Interviewer: We start with a nanobody against a bacterial BrnT family toxin, each chain numbered sequentially from its first residue.

Target: MDRLTGITGFQWDEGNLSKNPGKHGVANSESEDIFFNEPLIVADDMKHSGIERRWFALGKTNAERRLFVVFTIRKDKIRIISSRDMNRKEQNSYEKAEKNSSGIQD

Starting nanobody: DVQLQESGGGLVQAGGSLRLSCAASGSVSSFYNMGWWRQAPGKEREFVARISRYGITNLADSVKGRFTISIDSAENTLALQMNRLKPEDTAVYYCFAKDISNYWGQGTQVTVSS

Predicted structure:
């Protein structure tokens, strides 16, 4: 799984900087956190990808808040599109990954 | 039992550079992430930089453009390249590593004189 290899950081711009803190009460630093904690579940969203490929991630912040994050990759940076708390189905899937400790295989 | 050992700290004039290194007793690839935190006298420990097992990096706003974090898998070390140092960068710098537990080094002093 090479998609995350070679990524050097995050891209924040006018289009995403205030969106998730205002809409979902998720600080931008919380959205970044999930990429540094385990487990991290990443799935390709090819069916909903338009001009730009999208992925979604399930992960947790340093404070154990469980987030669903939609992102794209531009050059070598992650650009967060949407970030919110997990719903019940997502949390159930995430809890299984925590117990099995085999969460990321791509 | 993971052990982290920092090196490379010291005294440097403002505008100068230092390179910190952190040697780990276990494989650096086994951690979820590694990073650097710092603590100035009378202040709380603050985040400086982190790097994930995938190579994704994150730097504090106060050091972006001046500091670079990297892992050398061949040498099994974490590095922090610090350029254009300022007096306010003066602190003890701690190596940090995380898997299911948190691990801290003993710290290395960086002093930036004007």
């Amino acid at each position: 799984m090479d998609r995350l290899t070679g990524i050097t950081g995050f891209q924040w711009d006018e289009g995403n900087l205030s969106k998730n803190p205002g809409k979902h009460g998720v600080a931008n630093s919380e959205s970044e956190d999930i990429f540094f904690n385990e487990p991290l579940i990443v799935a390709d969203d090819m069916k909903h990808s338009g001009i730009e490929r999208r992925w979604f991630a399930l992960g947790k912040t340093n404070a154990e808040r469980r987030l669903f994050v939609v992102f794209t990759i531009r050059k070598d940076k992650i650009r967060i599109i949407s970030s919110r708390d997990m719903n019940r189905k997502e949390q159930n899937s995430y809890e299984k990954a925590e117990k099995n400790s085999s969460g990321i295989q791509d | 039992d993971v052990q982290l050992q920092e090196s490379g700290g010291g005294l440097v004039q403002a505008g100068g550079s230092l390179r910190l290194s952190c040697a780990a007793s276990g494989s650096v690839s086994s951690f979820y992430n590694m990073g650097w935190w710092r603590q100035a006298p009378g202040k709380e420990r603050e985040f400086v930089a982190r790097i994930s097992r995938y190579g994704i990096t994150n730097l504090a706003d106060s050091v972006k453009g001046r500091f670079t974090i990297s892992i050398d898998s061949a040498e099994n070390t974490l590095a922090l390249q610090m350029n254009r140092l300022k007096p306010e960068d003066t602190a003890v710098y701690y190596c940090f590593a995380k898997d299911i537990s948190n691990y801290w080094g003993q710290g290395t002093q960086v002093t930036v004189s004007s």

How does it sit?

Designer: Mostly on its CDR2 loop. Every structure and outcome here is computed, with no measurement behind it. The binder's Asn33, Arg50, Ser52, Ile56 and Asn58 surround the target's helical Phe36. Arg50 forms a salt bridge with target Asp33, while Ile56 reaches a hydrophobic patch that includes target Leu4, Ile7 and Phe35.

Interviewer: What does Gly55→Pro do? That CDR2 glycine only grazes target Ile7 and Thr8.

Designer: It is predicted to be neutral, so the starting design remains the incumbent, our best so far. Proline brushes the target from Leu4 to Ile7, and binder Ile56 loses target Phe10. The loop apparently tolerates a rigid residue here.

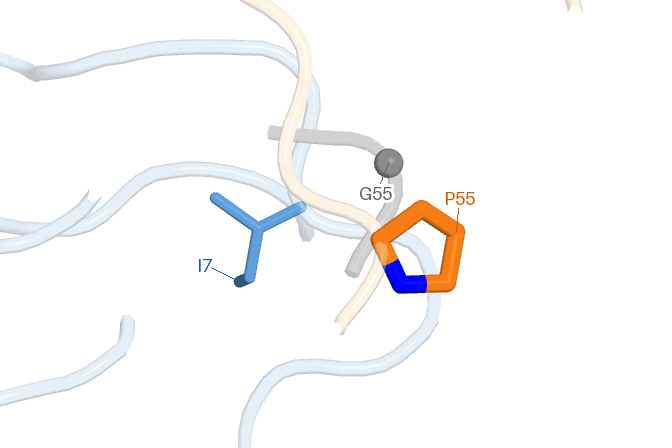
Gly55→Pro near target Ile7, with the old side chain gray, the new one orange and target residues blue. Throughout, dashed lines are the polar contacts of just the one model drawn; the description keeps to bonds found in a majority of the models.

Interviewer: And Arg50→Gln, at the residue that pairs with target Asp33 and leans on Phe36?

Designer: That design is far less likely to bind, by the model. It has no reliable placement on the target. Glutamine is shorter and uncharged, so the loss of the salt bridge is the likely cause.

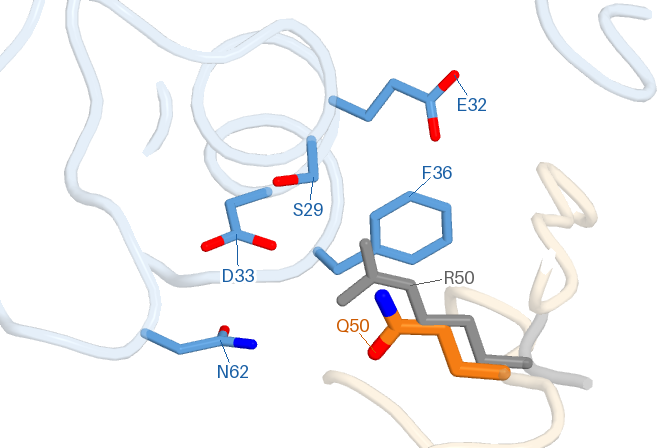
Arg50→Gln with target Glu32, Asp33 and Phe36.

Interviewer: How about Arg50→Asn, replacing the same Asp33 partner?

Designer: It also ranks far lower, again without a trustworthy pose. An amide can donate hydrogen bonds, but this acidic helix seems to need arginine's reach and charge.

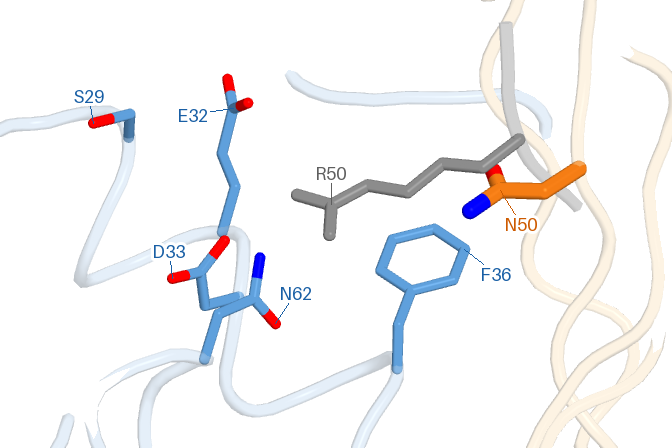
Arg50→Asn with target Glu32, Asp33 and Phe36.

Interviewer: Tyr54 in CDR2 rests against target Leu4. What happens with Tyr54→Arg?

Designer: The change is expected to enhance affinity, and this design becomes the incumbent. Arginine forms a salt bridge with target Glu38, lies against Leu40 and hydrogen bonds to its backbone. It probably suits the site because its hydrocarbon stem can pack while its tip meets an acid.

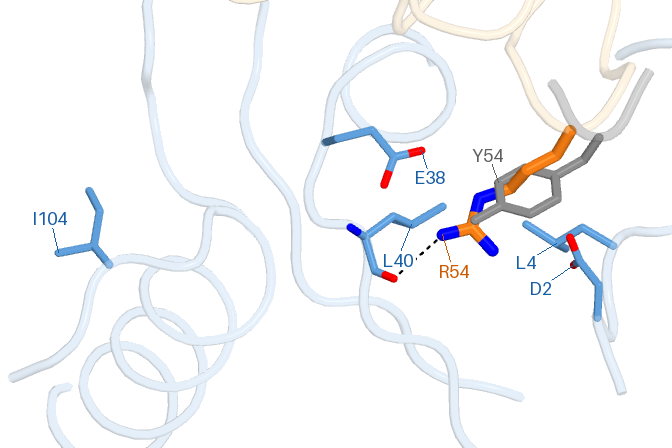
Tyr54→Arg with target Leu4, Glu38 and Leu40.

Interviewer: Binder Asn58 now touches target Phe10 and Phe36. What about Asn58→Glu?

Designer: The ranking hardly moves, and the incumbent stays. Glutamate keeps Phe10 but sits near the like charge of target Glu32. Any repulsion seems to cost little.

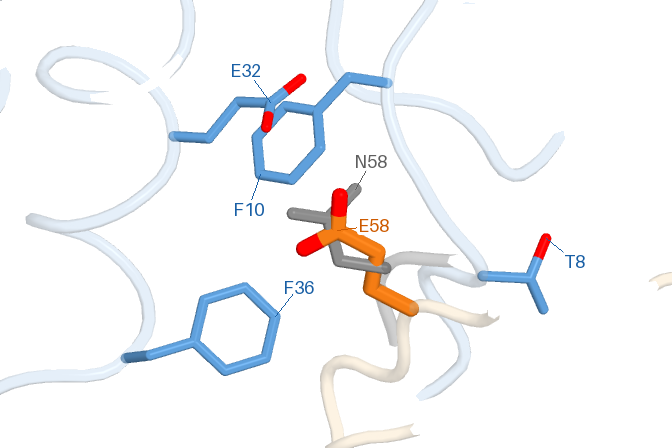
Asn58→Glu with target Phe10, Glu32 and Phe36.

Interviewer: In CDR1, Tyr32 lies against target Asn37 and Glu38. How does Tyr32→Glu fare?

Designer: It is predicted to be neutral and is not kept. The new glutamate touches target Glu38 and hydrogen bonds to its backbone. Binder Arg54 gains contact with Leu4 but loses its bond to the Leu40 backbone, so the effects may cancel.

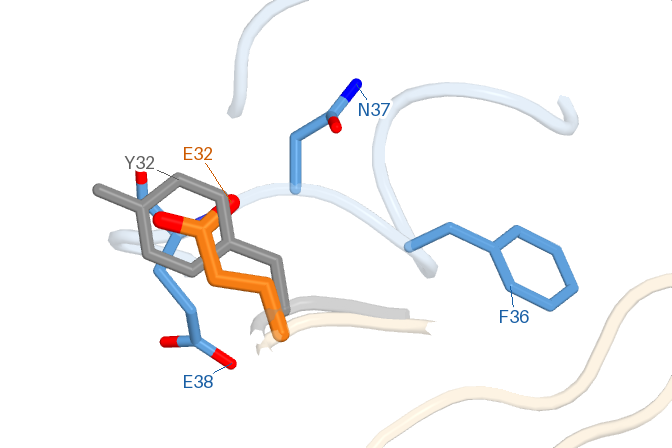
Binder Tyr32→Glu with target Phe36, Asn37 and Glu38.

Interviewer: And Ser101→Thr, at a CDR3 residue with no lasting target contact?

Designer: It ranks level with the incumbent, which stays. Threonine makes no lasting contact either, so its extra methyl presumably has nothing to act on.

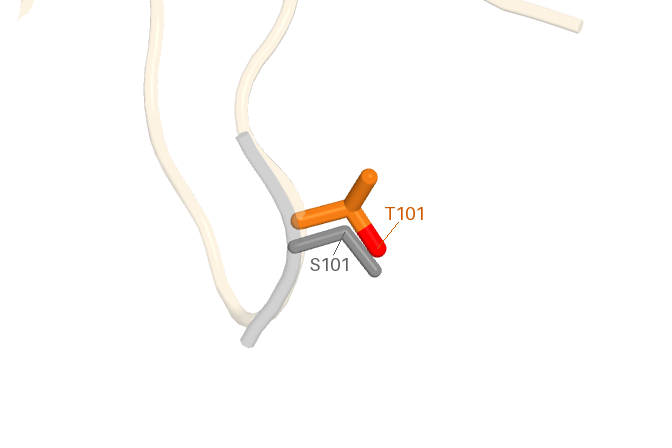
Ser101→Thr, with no target residue near enough to draw.

Interviewer: What of Thr57→Ile + Lys98→Asn? Thr57 hydrogen bonds to the backbone of target Thr8, and Lys98 in CDR3 skims Asn37 and Asn62.

Designer: Together they are predicted to destabilize the complex greatly. Ile57 touches Thr8 and makes backbone hydrogen bonds with Ile7 and Gly9, while Asn98 only grazes Asn37. Losing the hydroxyl or the lysine could matter, but the pair doesn't separate them.

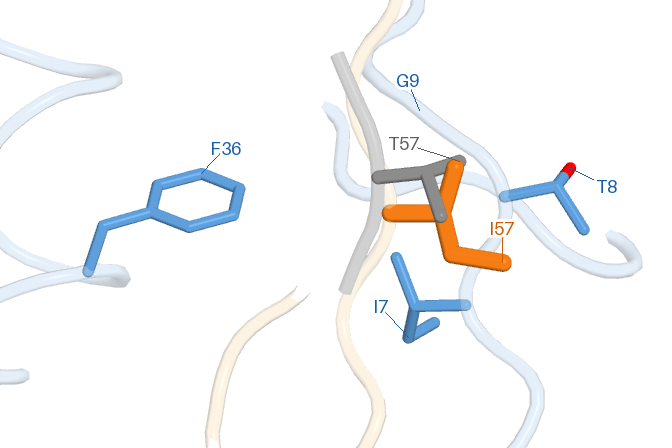
Thr57→Ile with target Ile7, Thr8 and Gly9.

Interviewer: Consider Arg54→Phe + Ile56→Tyr. Arg54 holds target Glu38 and Leu40, and Ile56 sits among Leu4, Ile7, Phe35 and Phe36.

Designer: This design ranks lower. Phe54 touches target Met1 instead. Tyr56 keeps the patch, adding Thr8 and a hydrogen bond to the Phe35 backbone. Binder Arg53 takes over the Glu38 salt bridge, and Asn58 loses Phe10. Removing Arg54 is a plausible cause, though Tyr56 may contribute.

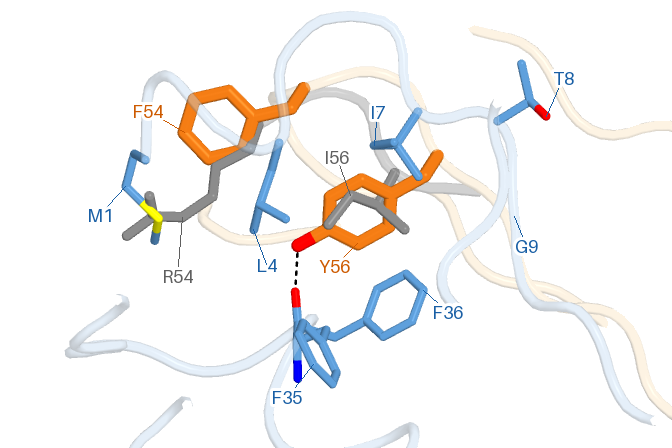
Arg54→Phe + Ile56→Tyr with target Met1, Leu4, Ile7, Phe35 and Phe36.

Interviewer: What about Lys98→Gly alone, given the lysine's faint contact with target Asn37 and Asn62?

Designer: It is expected to reduce affinity. Glycine makes no stable contact, but so small a loss hardly explains the result. Perhaps lysine's charge complements this acidic surface, or glycine loosens CDR3.

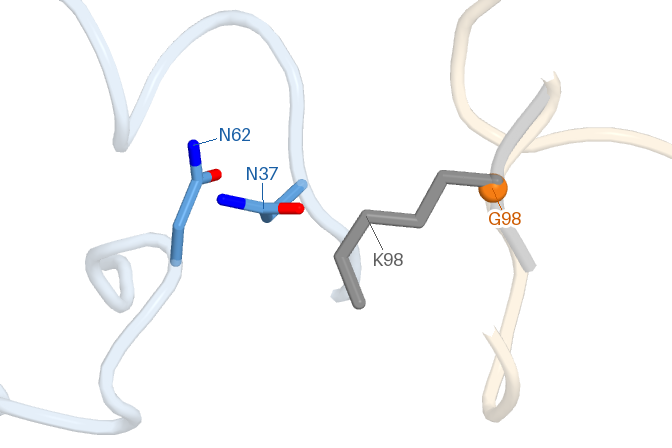
Lys98→Gly with target Asn37 and Asn62.

Interviewer: And Arg54→Asp, at the partner of target Glu38 and Leu40?

Designer: The model makes this design much less likely to bind and finds no dependable pose. A short acid would replace the salt bridge with a negative charge near Glu38, which probably repels it.

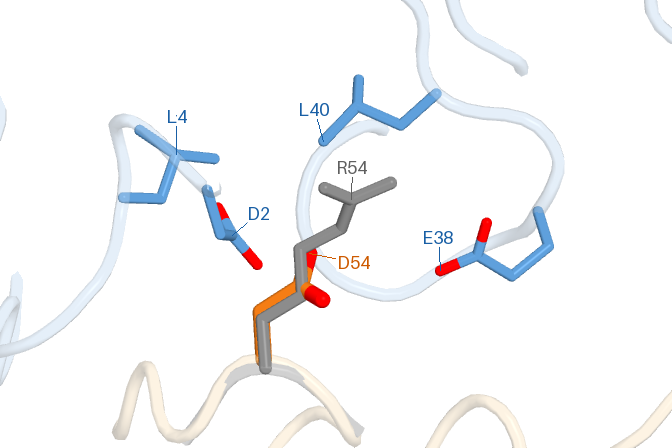
Arg54→Asp, laid onto the incumbent's pose, with target Asp2, Glu38 and Leu40.

Interviewer: Binder Asn33 in CDR1 touches target Phe36 and hydrogen bonds to its backbone. What does Asn33→Gln do?

Designer: It is predicted to stabilize the complex, giving a new incumbent that carries Gln33 and Arg54. Glutamine keeps both interactions and adds hydrogen bonds to target Asn37 and Asn62. Binder Lys98 also settles against Asn62. The extra methylene seems to bring the amide within reach of those asparagines.

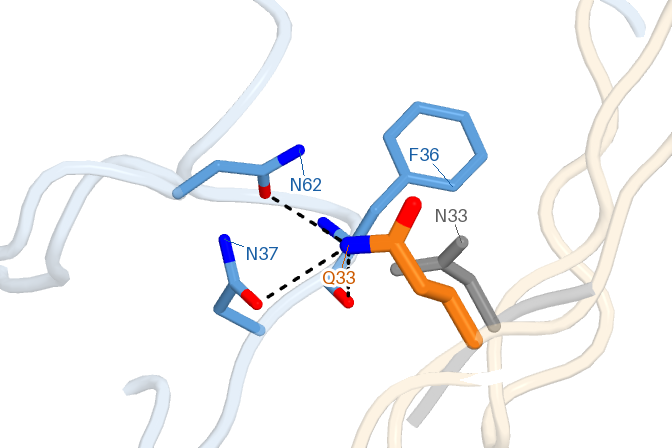
Asn33→Gln with target Phe36, Asn37 and Asn62.

Interviewer: How about Ser52→Asn + Asn58→Glu? Both CDR2 residues touch target Phe36, and Asn58 also meets Gly9 and Phe10.

Designer: The pair is predicted to be deleterious. Asn52 keeps Phe36 and bonds to the Phe35 backbone, Glu58 lies against the like-charged target Glu32, and the Glu38 salt bridge passes from binder Arg54 to Arg53. Glu58 alone is neutral on an earlier incumbent, so I suspect Asn52 or the combination.

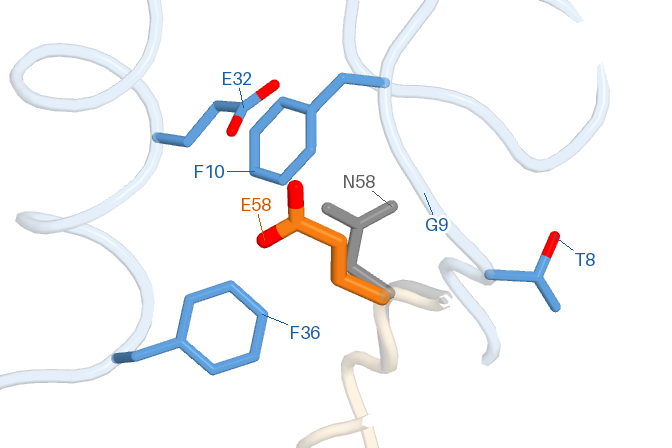
Asn58→Glu with target Gly9, Phe10, Glu32 and Phe36.

Interviewer: Take Arg50→Ile + Ile51→Thr. Arg50 has target Asp33 and Phe36, while Ile51 just brushes Phe36.

Designer: The predicted affinity falls sharply. Ile50 still touches Phe36 and Thr51 still brushes it, but the salt bridge is gone. Binder Gln33 and Lys98 both lose target Asn62, although Lys98 gains a hydrogen bond to Asn37. This fits the other Arg50 replacements, without ruling out a cost from Thr51.

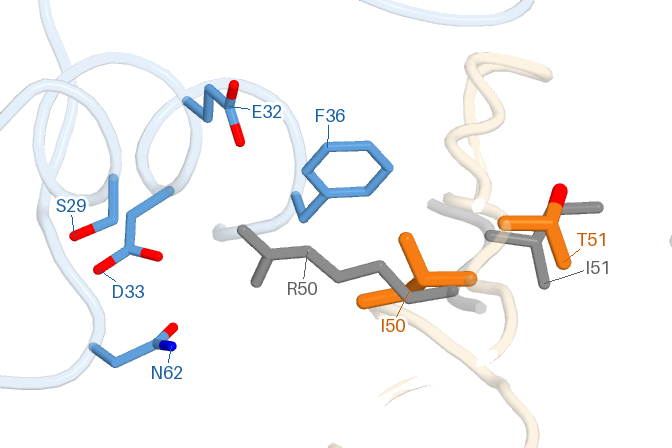
Arg50→Ile + Ile51→Thr with target Asp33, Phe36 and Asn62.

Interviewer: What comes of Asn58→Ser, where the asparagine meets target Gly9, Phe10 and Phe36?

Designer: The change is predicted to be neutral, leaving the incumbent in place. Serine keeps both rings and hydrogen bonds to target Glu32. Nearby, binder Ile56 trades Phe36 for Phe10, and Thr57 shifts its backbone bonding from Ile7 and Gly9 to Thr8. This edge appears to accept several polar side chains.

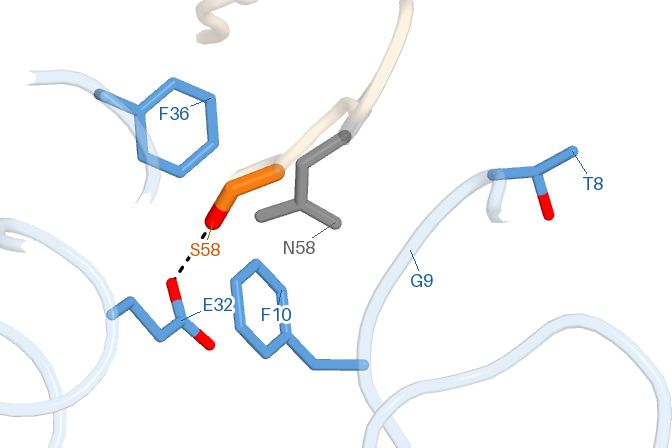
Asn58→Ser with target Phe10, Glu32 and Phe36.

Interviewer: And Tyr32→Trp + Gly55→Met? The tyrosine lies against target Asn37 and Glu38, and the glycine grazes Ile7.

Designer: This design ranks higher and takes over as the incumbent. Trp32 keeps both neighbors and extends to target Lys60, while Met55 still only grazes Ile7. Binder Gln33 loses its bond to the Phe36 backbone. The larger ring's reach is a plausible reason, but neither change appears alone, so neither can take the credit.

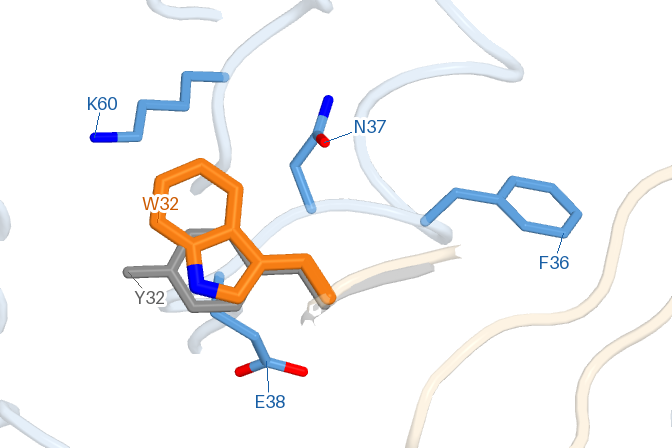
Tyr32→Trp with target Asn37, Glu38 and Lys60.

Interviewer: Lys98 now rests against target Asn62. What happens with Lys98→Tyr?

Designer: A large drop in affinity is predicted, so the incumbent stands. Tyrosine touches Asn37 and Asn62 and bonds to the Asn62 backbone, so the contacts don't explain the drop. Every replacement here removes a positive charge, which may matter near target Glu64.

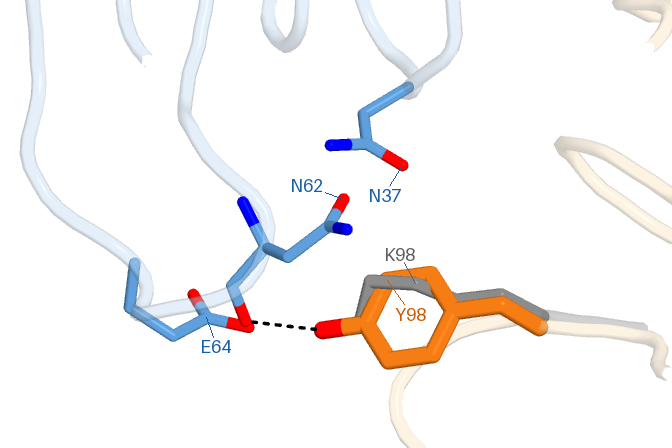
Lys98→Tyr with target Asn37, Asn62 and Glu64.

Interviewer: Which design is best overall?

Designer: The one carrying Tyr32→Trp + Asn33→Gln + Tyr54→Arg + Gly55→Met. It ranks far above the start, and its predicted interface is confident.

Final nanobody: DVQLQESGGGLVQAGGSLRLSCAASGSVSSFWQMGWWRQAPGKEREFVARISRRMITNLADSVKGRFTISIDSAENTLALQMNRLKPEDTAVYYCFAKDISNYWGQGTQVTVSS

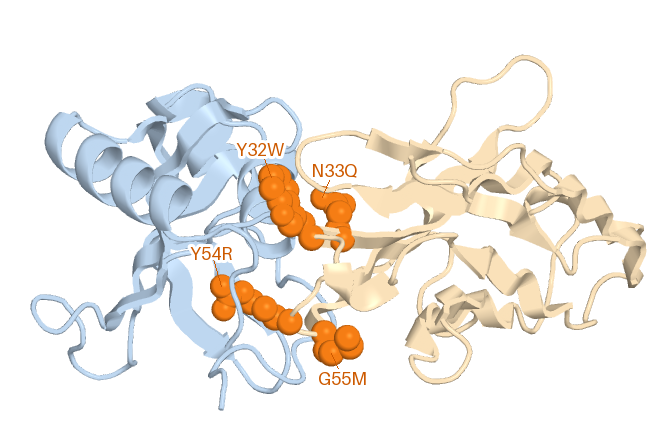
The whole final complex, with the target pale blue, the binder pale orange and side chains that differ from the start as orange spheres.

Interviewer: So what does this target want from a binder?

Designer: The predictions favor positive charges around a hydrophobic center. On the binder, that means Arg50 for target Asp33, Arg54 for Glu38 and Leu40, and lysine at 98 beside Asn62. At 33 they favor glutamine, long enough to reach target Asn37 and Asn62. The best design also keeps a small Ser52 against target Phe36, a hydrophobic Ile56 against Leu4, Ile7 and Phe36, and Thr57 paired with the target's backbone, though these three are never changed alone. Trp32 and Met55 are supported as a pair, and positions 58 and 101 tolerate the polar residues tried singly.

The predictions argue against removing the charge at binder position 50 or 98, and against an acid at 54. They also caution against judging by added contacts, since Tyr98 touches more of the target than lysine does and still ranks far lower.